# Tuning a nanobody against a Rhizobium ArsR/SmtB transcription factor

The target, an ArsR/SmtB family transcription factor from Rhizobium: MDDLGRTSIQNAREITHLLKMIAHPTRVLILLLLVDEAKTVSDIQQSVGVPQAMVSQHLAQLRTANVLARRKVGRSAYYEVADPRIKPLLRLLQFPSSKRDA

The starting binder, a 121-residue nanobody: EVQLVESGGGLVQAGGSLRLSCAASGRTDGILWMGWFRQAPGKERTFVARIITFVGQIYYADSVKGRFTISRDNAKNTVYLQMNSLKPEDTAIYYCAALVLGGGLVTKKYWGQGTQVTVSS

Folding the sequences together gives this model.
Amino acid sequence: MDDLGRTSIQNAREITHLLKMIAHPTRVLILLLLVDEAKTVSDIQQSVGVPQAMVSQHLAQLRTANVLARRKVGRSAYYEVADPRIKPLLRLLQFPSSKRDA
Amino acid sequence: EVQLVESGGGLVQAGGSLRLSCAASGRTDGILWMGWFRQAPGKERTFVARIITFVGQIYYADSVKGRFTISRDNAKNTVYLQMNSLKPEDTAIYYCAALVLGGGLVTKKYWGQGTQVTVSS
């Protein structure tokens, strides 16, 4: 297998890992909320509308996977999108063929 | 620019039922979730129920689980809250809310005007 074949297989593994990490509706909502602006856990919770423990668990898992980064500013902790593939991916998926029908 | 209009509030005896409706209009193609919050007198607005539109996943606050049911009519961009076995502590202004994804992946939350639910003992 040449170097192009190995690179393509490695890219497929990375894509699979990313997709597995974000394949949850609450995580998709979290990513959409964070794509343009860092937010605190409280802000995310209020916008997602589920118990804080559930939000915190998703945020911790996404941070461990390097999809999100956590940064502390004073006494507040902010989350933001760290993986540069997230915004282009969400943009591609936001407007499938249904936008043409409007 | 999404407008949310609630209806169905009123006065009901404890143990009774009410059904709230919320119709969304305007640019509704970007609605990510619709749901209900409530605000009791002197208290903060709190989550009741929501439905994530693109997968139909539903979440309830523990205090209403088993008594309230949220549903959605996708064709009309309308959500309903069926409230059964009502208790005096359910007395509140009920607000419809929606999270909407706009152009450039900008999200915005919209609120309805609220509808009063009063449960008498």

Residues are numbered sequentially along each chain, without an antibody numbering scheme. The site on the target includes a greasy helical face (Pro25, Leu29, Leu32, Leu33, Val35), a helix end and loop running from Gln46 to Pro51, and a helical patch around Leu90, Arg91 and Gln94. Every structure and binding outcome here is a computational estimate, and none has been measured.

Each step mutates the best design so far and is compared with it.

## 1. What does L99V do in CDR3?

Result: Predicted binding is reduced. The binder's Leu99 rests against the target's Leu33, and with valine the complex cannot be modelled reliably. The shorter, branched side chain may fail to reach that hydrophobic surface. Leu99 stays.

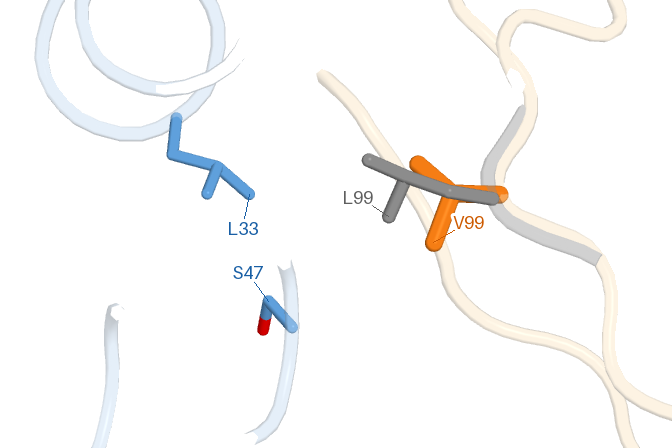
L99V overlaid on the earlier pose near the target's Leu33 and Ser47, with the old side chain gray, the new one orange and target residues blue. Dashes in these pictures mark polar contacts in a single prediction; the discussion ignores those that don't recur across predictions.

## 2. What does R50A do in CDR2?

Result: Predicted binding is greatly improved. The binder's Arg50 lies against the target's Val48 and Gly49, hydrogen bonding to the Val48 backbone. Alanine touches only Gly49, but its neighbors gain: the binder's Trp33 reaches Gly49, and its Phe47 reaches Val50 and Pro51. The binder's Leu101 loses the target's Gln94.

Removing a long, charged side chain probably lets the target loop settle closer, which would be worth more than the lost bond. R50A is carried forward.

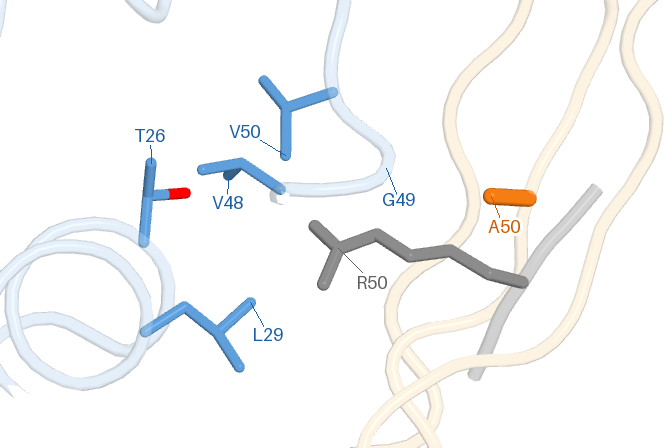
R50A beside the target's Val48, Gly49 and Val50.

## 3. How does L99Y fare in CDR3?

Result: The variant underperforms badly in silico. The binder's Leu99 contacts the target's Leu33, while the tyrosine version yields no trustworthy arrangement of the chains. The ring may be hard to accommodate among its present neighbors, and the mutation is dropped.

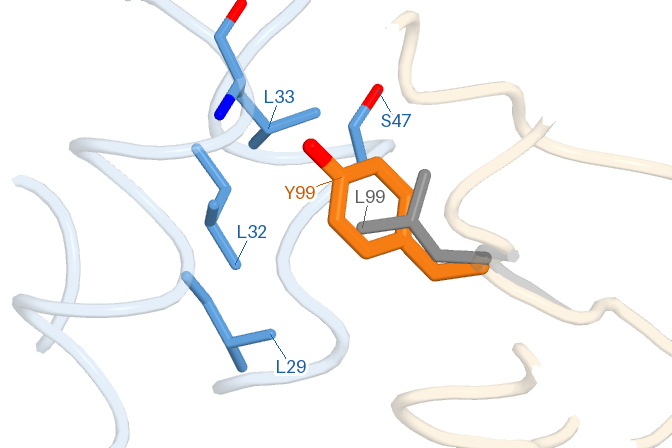
L99Y overlaid on the earlier pose near the target's Leu29, Leu33 and Ser47.

## 4. What happens with F54Y and L105T?

Result: Together they reduce predicted binding. In CDR2, Tyr54 keeps phenylalanine's contacts with the target's Pro25 and Leu29 and adds a hydrogen bond to the Pro25 backbone. In CDR3, Thr105 retains the target's Val35, Leu90 and Arg91 and bonds to Asp36, but gives up Gln94. The binder's Leu101 and Thr107 both lose the target's Leu32.

The new polar bonds apparently fail to repay the lost packing, although neither mutation can be blamed alone. Both are discarded.

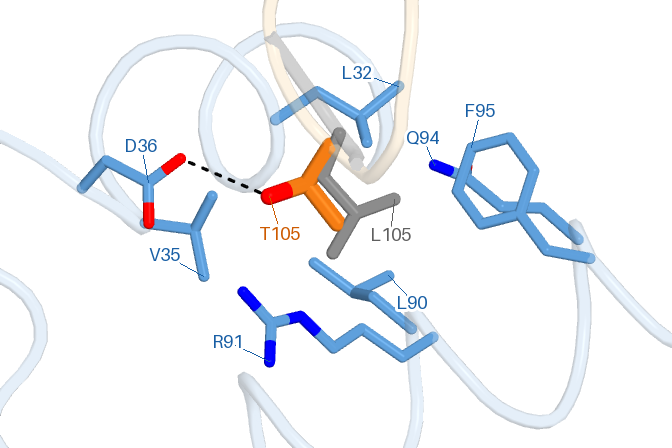
L105T among the target's Val35, Asp36, Leu90, Arg91 and Gln94.

## 5. What does W33Y do in CDR1?

Result: Predicted binding is sharply reduced. The binder's Trp33 spans the target's Leu29 and Ser47 to Gly49, hydrogen bonding to the backbones of Ser47 and Val48. Tyrosine keeps the Ser47 bond and still touches Val48, but loses Leu29, Gly49 and the Val48 bond.

Elsewhere, the binder's Ile52 gains the target's Pro25, and its Tyr59 bonds to Thr26. These gains seem too little to offset a poorer fit between helix and loop, so Trp33 stays.

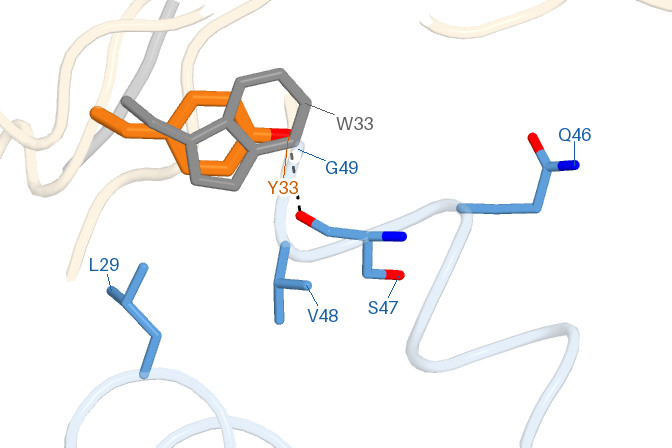
W33Y near the target's Leu29, Ser47, Val48 and Gly49.

## 6. How do L101I and L105N fare in CDR3?

Result: The pair strongly underperforms in silico. The binder's Leu101 touches the target's Leu32, and its Leu105 nestles among Val35, Leu90, Arg91 and Gln94. The variant has no dependable modelled complex. A polar amide may suit that largely greasy patch poorly, but the reshaped side chain at 101 could also matter. Both leucines remain.

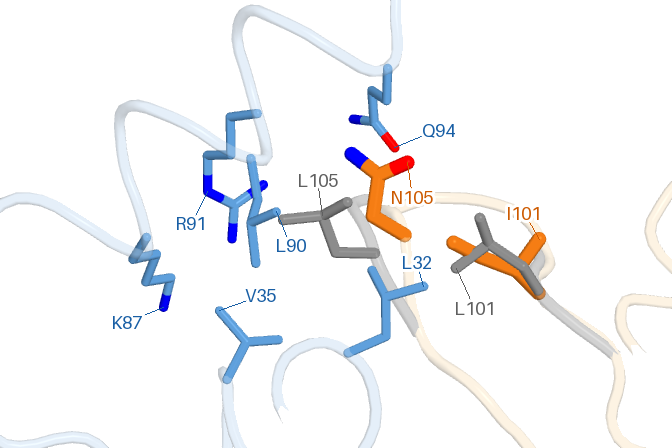
L101I and L105N overlaid on the earlier pose near the target's Leu32, Val35, Leu90 and Arg91.

## 7. What about Y59W with L105R?

Result: Predicted binding is much reduced. In CDR2, Tyr59 covers the target's Val50, Pro51 and Met54, while Leu105 in CDR3 sits by Leu90 and Arg91. The mutant's placement is too uncertain to interpret. Tryptophan could crowd the target loop, and arginine could be repelled by the target's Arg91. Neither is kept.

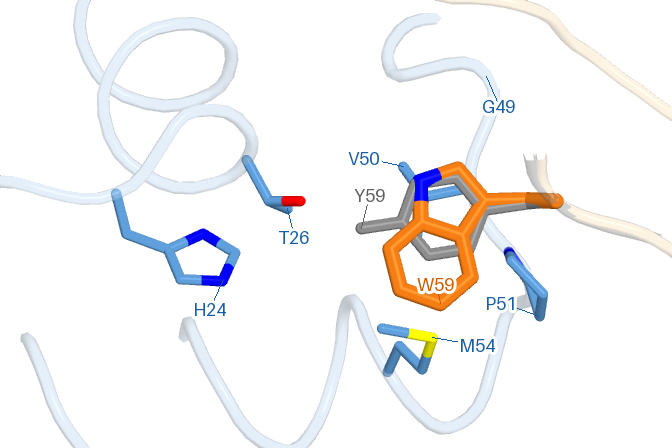
Y59W overlaid on the earlier pose beside the target's Val50, Pro51 and Met54.

## 8. What do W33Q and K109Q do together?

Result: This pair outperforms the best design so far in silico. In CDR1, Gln33 preserves tryptophan's contact with the target's Leu29 and Val48, and its backbone partners are Ser47 and Gly49 instead of Ser47 and Val48. In CDR3, Lys109 leans on the target's Ser47, whereas Gln109 hydrogen bonds to the Gln46 backbone.

The binder's Ile52 gains the target's Pro25, and its Thr107 takes over from Leu99 against the target's Leu33. Flexible, neutral amides plausibly suit the exposed backbone at this helix end. The credit cannot be divided, and both mutations are carried forward.

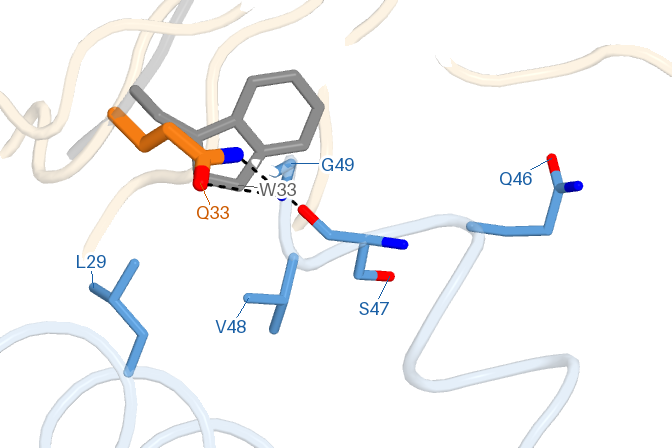
W33Q beside the target's Leu29, Ser47, Val48 and Gly49.

## 9. What does Q33D do in CDR1?

Result: The mutation greatly reduces predicted binding. The binder's Gln33 bonds to the backbones of the target's Ser47 and Gly49, and with aspartate no credible complex emerges. Aspartate is shorter and, unlike glutamine, tryptophan or tyrosine, has no side-chain hydrogen bond donor. Its charge probably sits poorly near backbone carbonyls. Gln33 stays.

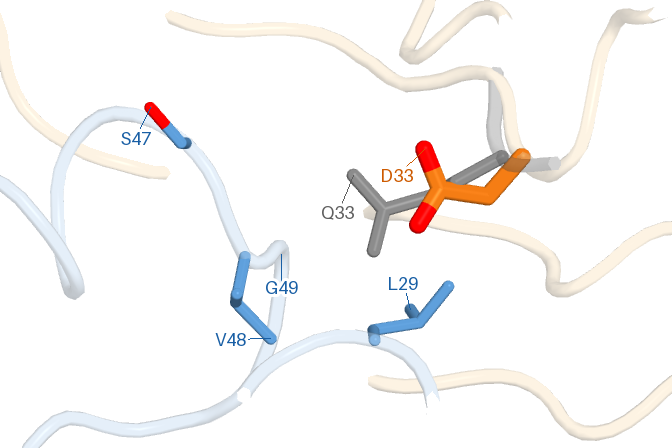
Q33D overlaid on the earlier pose near the target's Leu29, Ser47 and Gly49.

## 10. How do I52L and V106T fare?

Result: Predicted binding is essentially unchanged. In CDR2, Leu52 meets the target's Pro25 and Leu29 just as isoleucine does. In CDR3, Val106 only grazes the target's Asp36, and threonine finds no consistent partner. The binder's Gln33 loses the target's Leu29, and its Thr107 loses Leu33, at no evident cost. A similar hydrophobe and a peripheral swap seem tolerated, but neither is adopted.

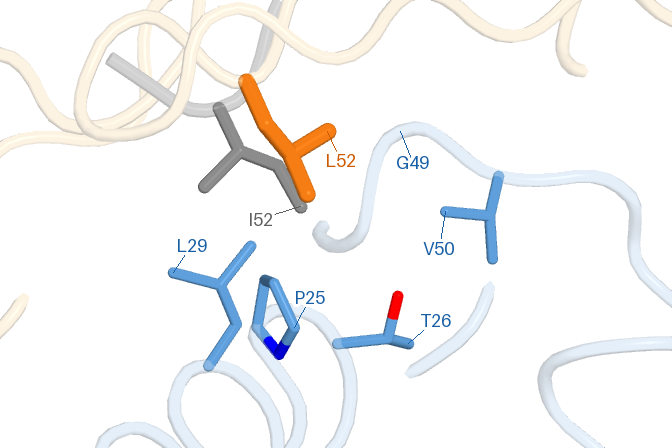
I52L beside the target's Pro25 and Leu29.

## 11. What does Y59V do in CDR2?

Result: The variant underperforms in silico. The binder's Tyr59 reaches the target's Val50, Pro51 and Met54, while valine reaches only Val50. The binder's Phe54 also slips off the target's Pro25, although its Leu101 gains Phe95 and its Val106 gains Asp36. In this background, the lost coverage may outweigh those gains. Tyr59 stays.

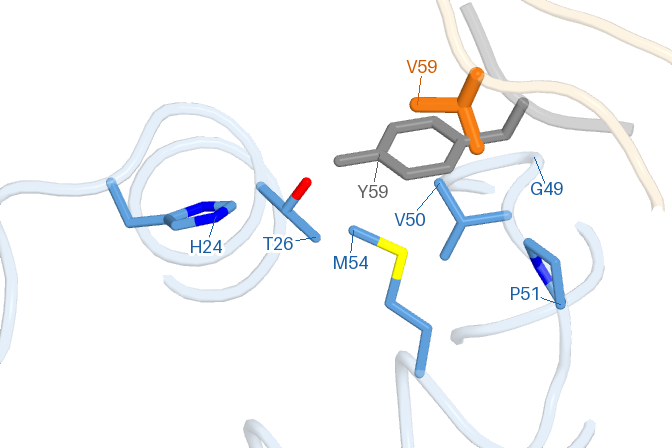
Y59V near the target's Val50, Pro51 and Met54.

## 12. What happens with Q33W and L101Y?

Result: Predicted binding is reduced by a wide margin. The binder's Gln33 bridges the target's Leu29 and the nearby loop, and its Leu101 just brushes the target's Leu32 and Leu93. With both rings introduced, the chains cannot be placed with confidence. Tryptophan is accommodated at 33 in earlier designs, so suspicion falls on Tyr101 or on the combination. Both are dropped.

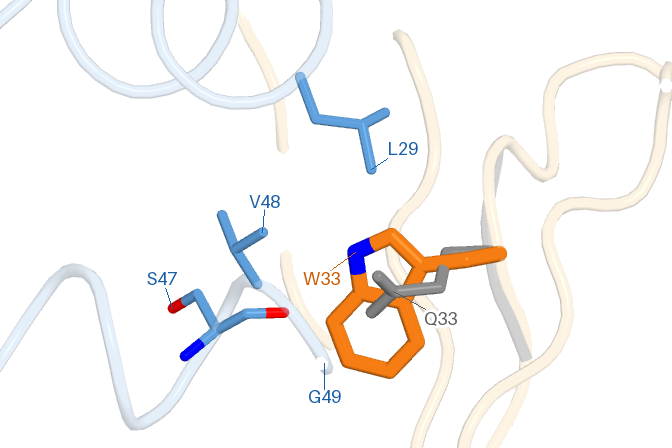
Q33W overlaid on the earlier pose near the target's Leu29, Ser47 and Gly49.

## 13. How do L32Y and L105E fare?

Result: They heavily underperform in silico. The binder's Leu32, in CDR1, lies against the target's Leu29 and Leu32, while its Leu105 meets Leu90, Arg91 and Gln94. The variant gives no reliable structure of the complex. Glutamate might pair with the target's Arg91, but burying a charge could be costly, as could the added bulk of tyrosine. The leucines are retained.

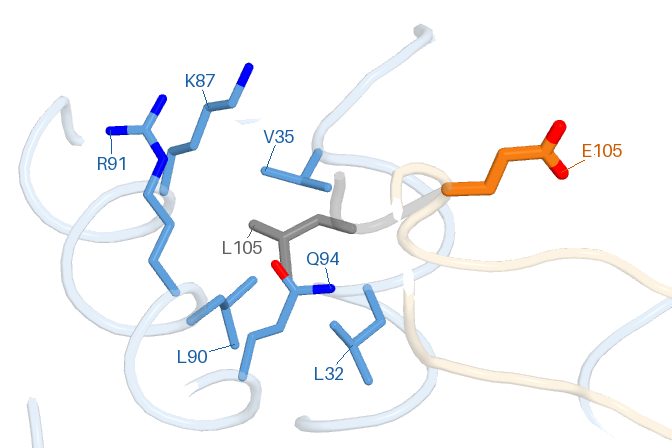
L105E overlaid on the earlier pose among the target's Leu90, Arg91 and Gln94.

## 14. What about I52A with L99Y?

Result: Predicted binding is again far lower. The binder's Ile52 covers the target's Pro25 and Leu29, and its Leu99 now only skims Leu29, Leu33 and Ser47. The mutant's binding mode is unresolved. Alanine probably leaves a gap over the greasy helix, but L99Y alone also does poorly in step 3, so the cause is ambiguous. Neither is kept.

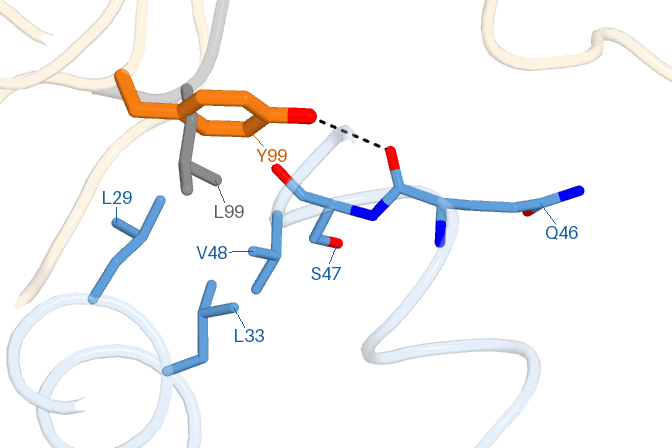
L99Y near the target's Leu29, Leu33 and Ser47.

## 15. What about Y59N with L99Y?

Result: Predicted binding is improved. In CDR2, Asn59 keeps the target's Val50 but lets go of Pro51 and Met54. In CDR3, Tyr99 replaces leucine's glancing contacts with firm ones against the target's Leu29 and Ser47, and hydrogen bonds to the backbones of Leu29 and Leu33. The binder's framework Arg45 gains a bond to the target's Gln46, while its Thr107 loses Leu33.

Tyr99 appears in unfavorable variants in steps 3 and 14, and shrinking residue 59 hurts in step 11. Perhaps the smaller residue lets the nanobody shift enough to seat the new ring, though the contacts cannot establish that. Both mutations are carried forward.

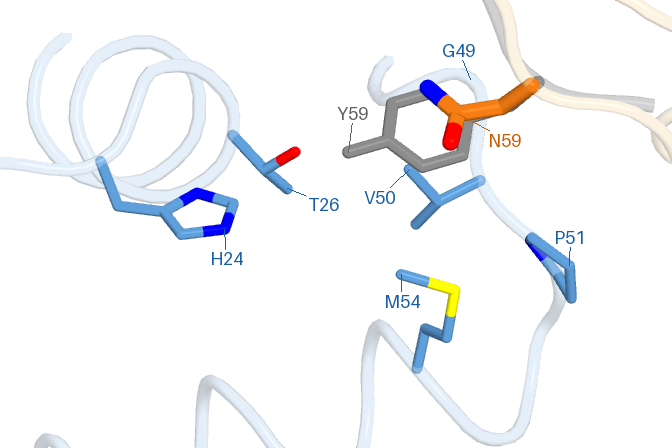
Y59N near the target's Val50, Pro51 and Met54.

## 16. What do F54W and Y99H do together?

Result: This combination markedly underperforms in silico. In CDR2, Trp54 keeps the target's Pro25 and Leu29 and adds Val28. In CDR3, His99 touches only the target's Leu33, giving up tyrosine's backbone bonds and its contacts with Leu29 and Ser47. The binder's Leu101 also loses the target's Leu32. Histidine's shorter reach is a plausible cause, though tryptophan may contribute. Both are discarded.

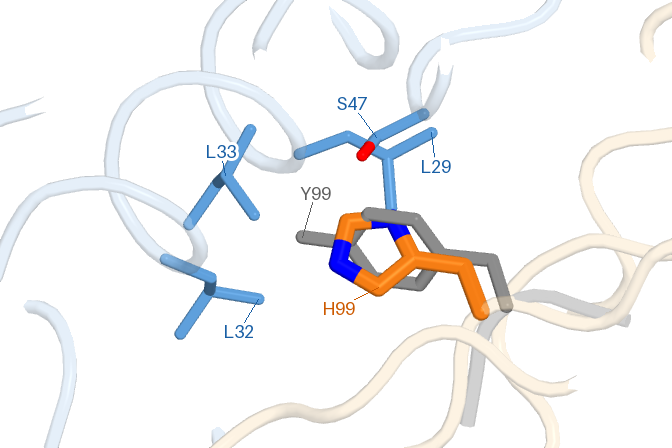
Y99H near the target's Leu29, Leu33 and Ser47.

## 17. How do A50Y and F54T fare in CDR2?

Result: The pair steeply reduces predicted binding. The binder's Ala50 sits against the target's Gly49, and its Phe54 covers Pro25 and Leu29. No convincing complex is modelled for the variant. Tyrosine may restore the crowding suspected with Arg50, while threonine offers the helix much less hydrophobic surface. Neither is adopted.

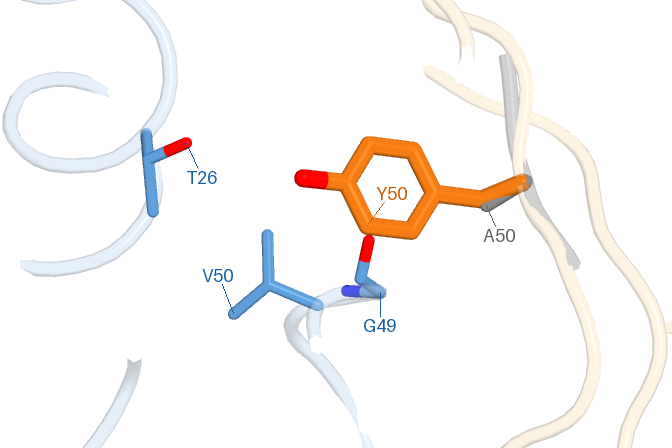
A50Y overlaid on the earlier pose beside the target's Thr26, Gly49 and Val50.

## 18. What happens with Y99E and L105A in CDR3?

Result: Predicted binding is severely reduced. The binder's Tyr99 engages the target's Leu29, Leu33 and Ser47, and its Leu105 fills the patch by Val35, Leu90, Arg91 and Gln94. The variant's orientation is left uncertain. Glutamate would bring charge to a greasy face without replacing the hydroxyl donor, and alanine would probably leave the patch underfilled. Both are dropped.

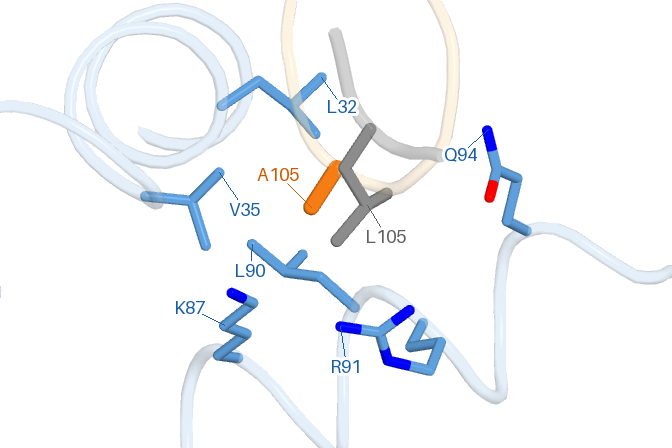
L105A overlaid on the earlier pose among the target's Val35, Leu90, Arg91 and Gln94.

## What this target wants from a binder

The best design overall comes from step 15 and carries W33Q, R50A, Y59N, L99Y and K109Q. Its interface is modelled with confidence, and it far outperforms the starting nanobody in silico.

Its sequence is: EVQLVESGGGLVQAGGSLRLSCAASGRTDGILQMGWFRQAPGKERTFVAAIITFVGQINYADSVKGRFTISRDNAKNTVYLQMNSLKPEDTAIYYCAAYVLGGGLVTKQYWGQGTQVTVSS

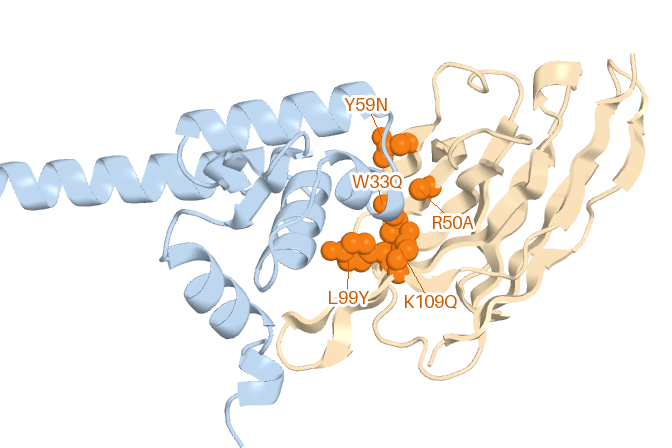
The final complex, with the target pale blue, the binder pale orange and side chains that differ from the start shown as orange spheres.

The predictions favor hydrophobic cover for the target's helical face around Pro25, Leu29 and Leu32, supplied by the binder's Leu32, Ile52, Phe54, Val55 and Leu101. Leucine also appears acceptable at 52. Toward the target's Leu90 and Gln94, the binder's Leu105 provides packing while Gly102 bonds to Gln94 through its backbone. Every variant replacing Leu105 fares worse, although each also carries another mutation.

Along the target's Gln46 to Pro51 stretch, the predictions favor room and neutral hydrogen bond donors. Alanine at binder position 50 is the clearest single gain, with framework Phe47 lying against the target loop. Glutamines at 33 and 109 bond to exposed target backbone, and framework Phe37 and Arg45 meet the target's Gln46. Tyrosine at 99 combines packing with backbone bonds, but is favored only in the design that also has Asn59.

The models argue against bulk at binder position 50, aspartate or tyrosine at 33, and trading hydrophobic coverage for an extra polar bond. They also caution against judging positions 59 and 99 separately, since a side chain's predicted value can depend on the rest of the design.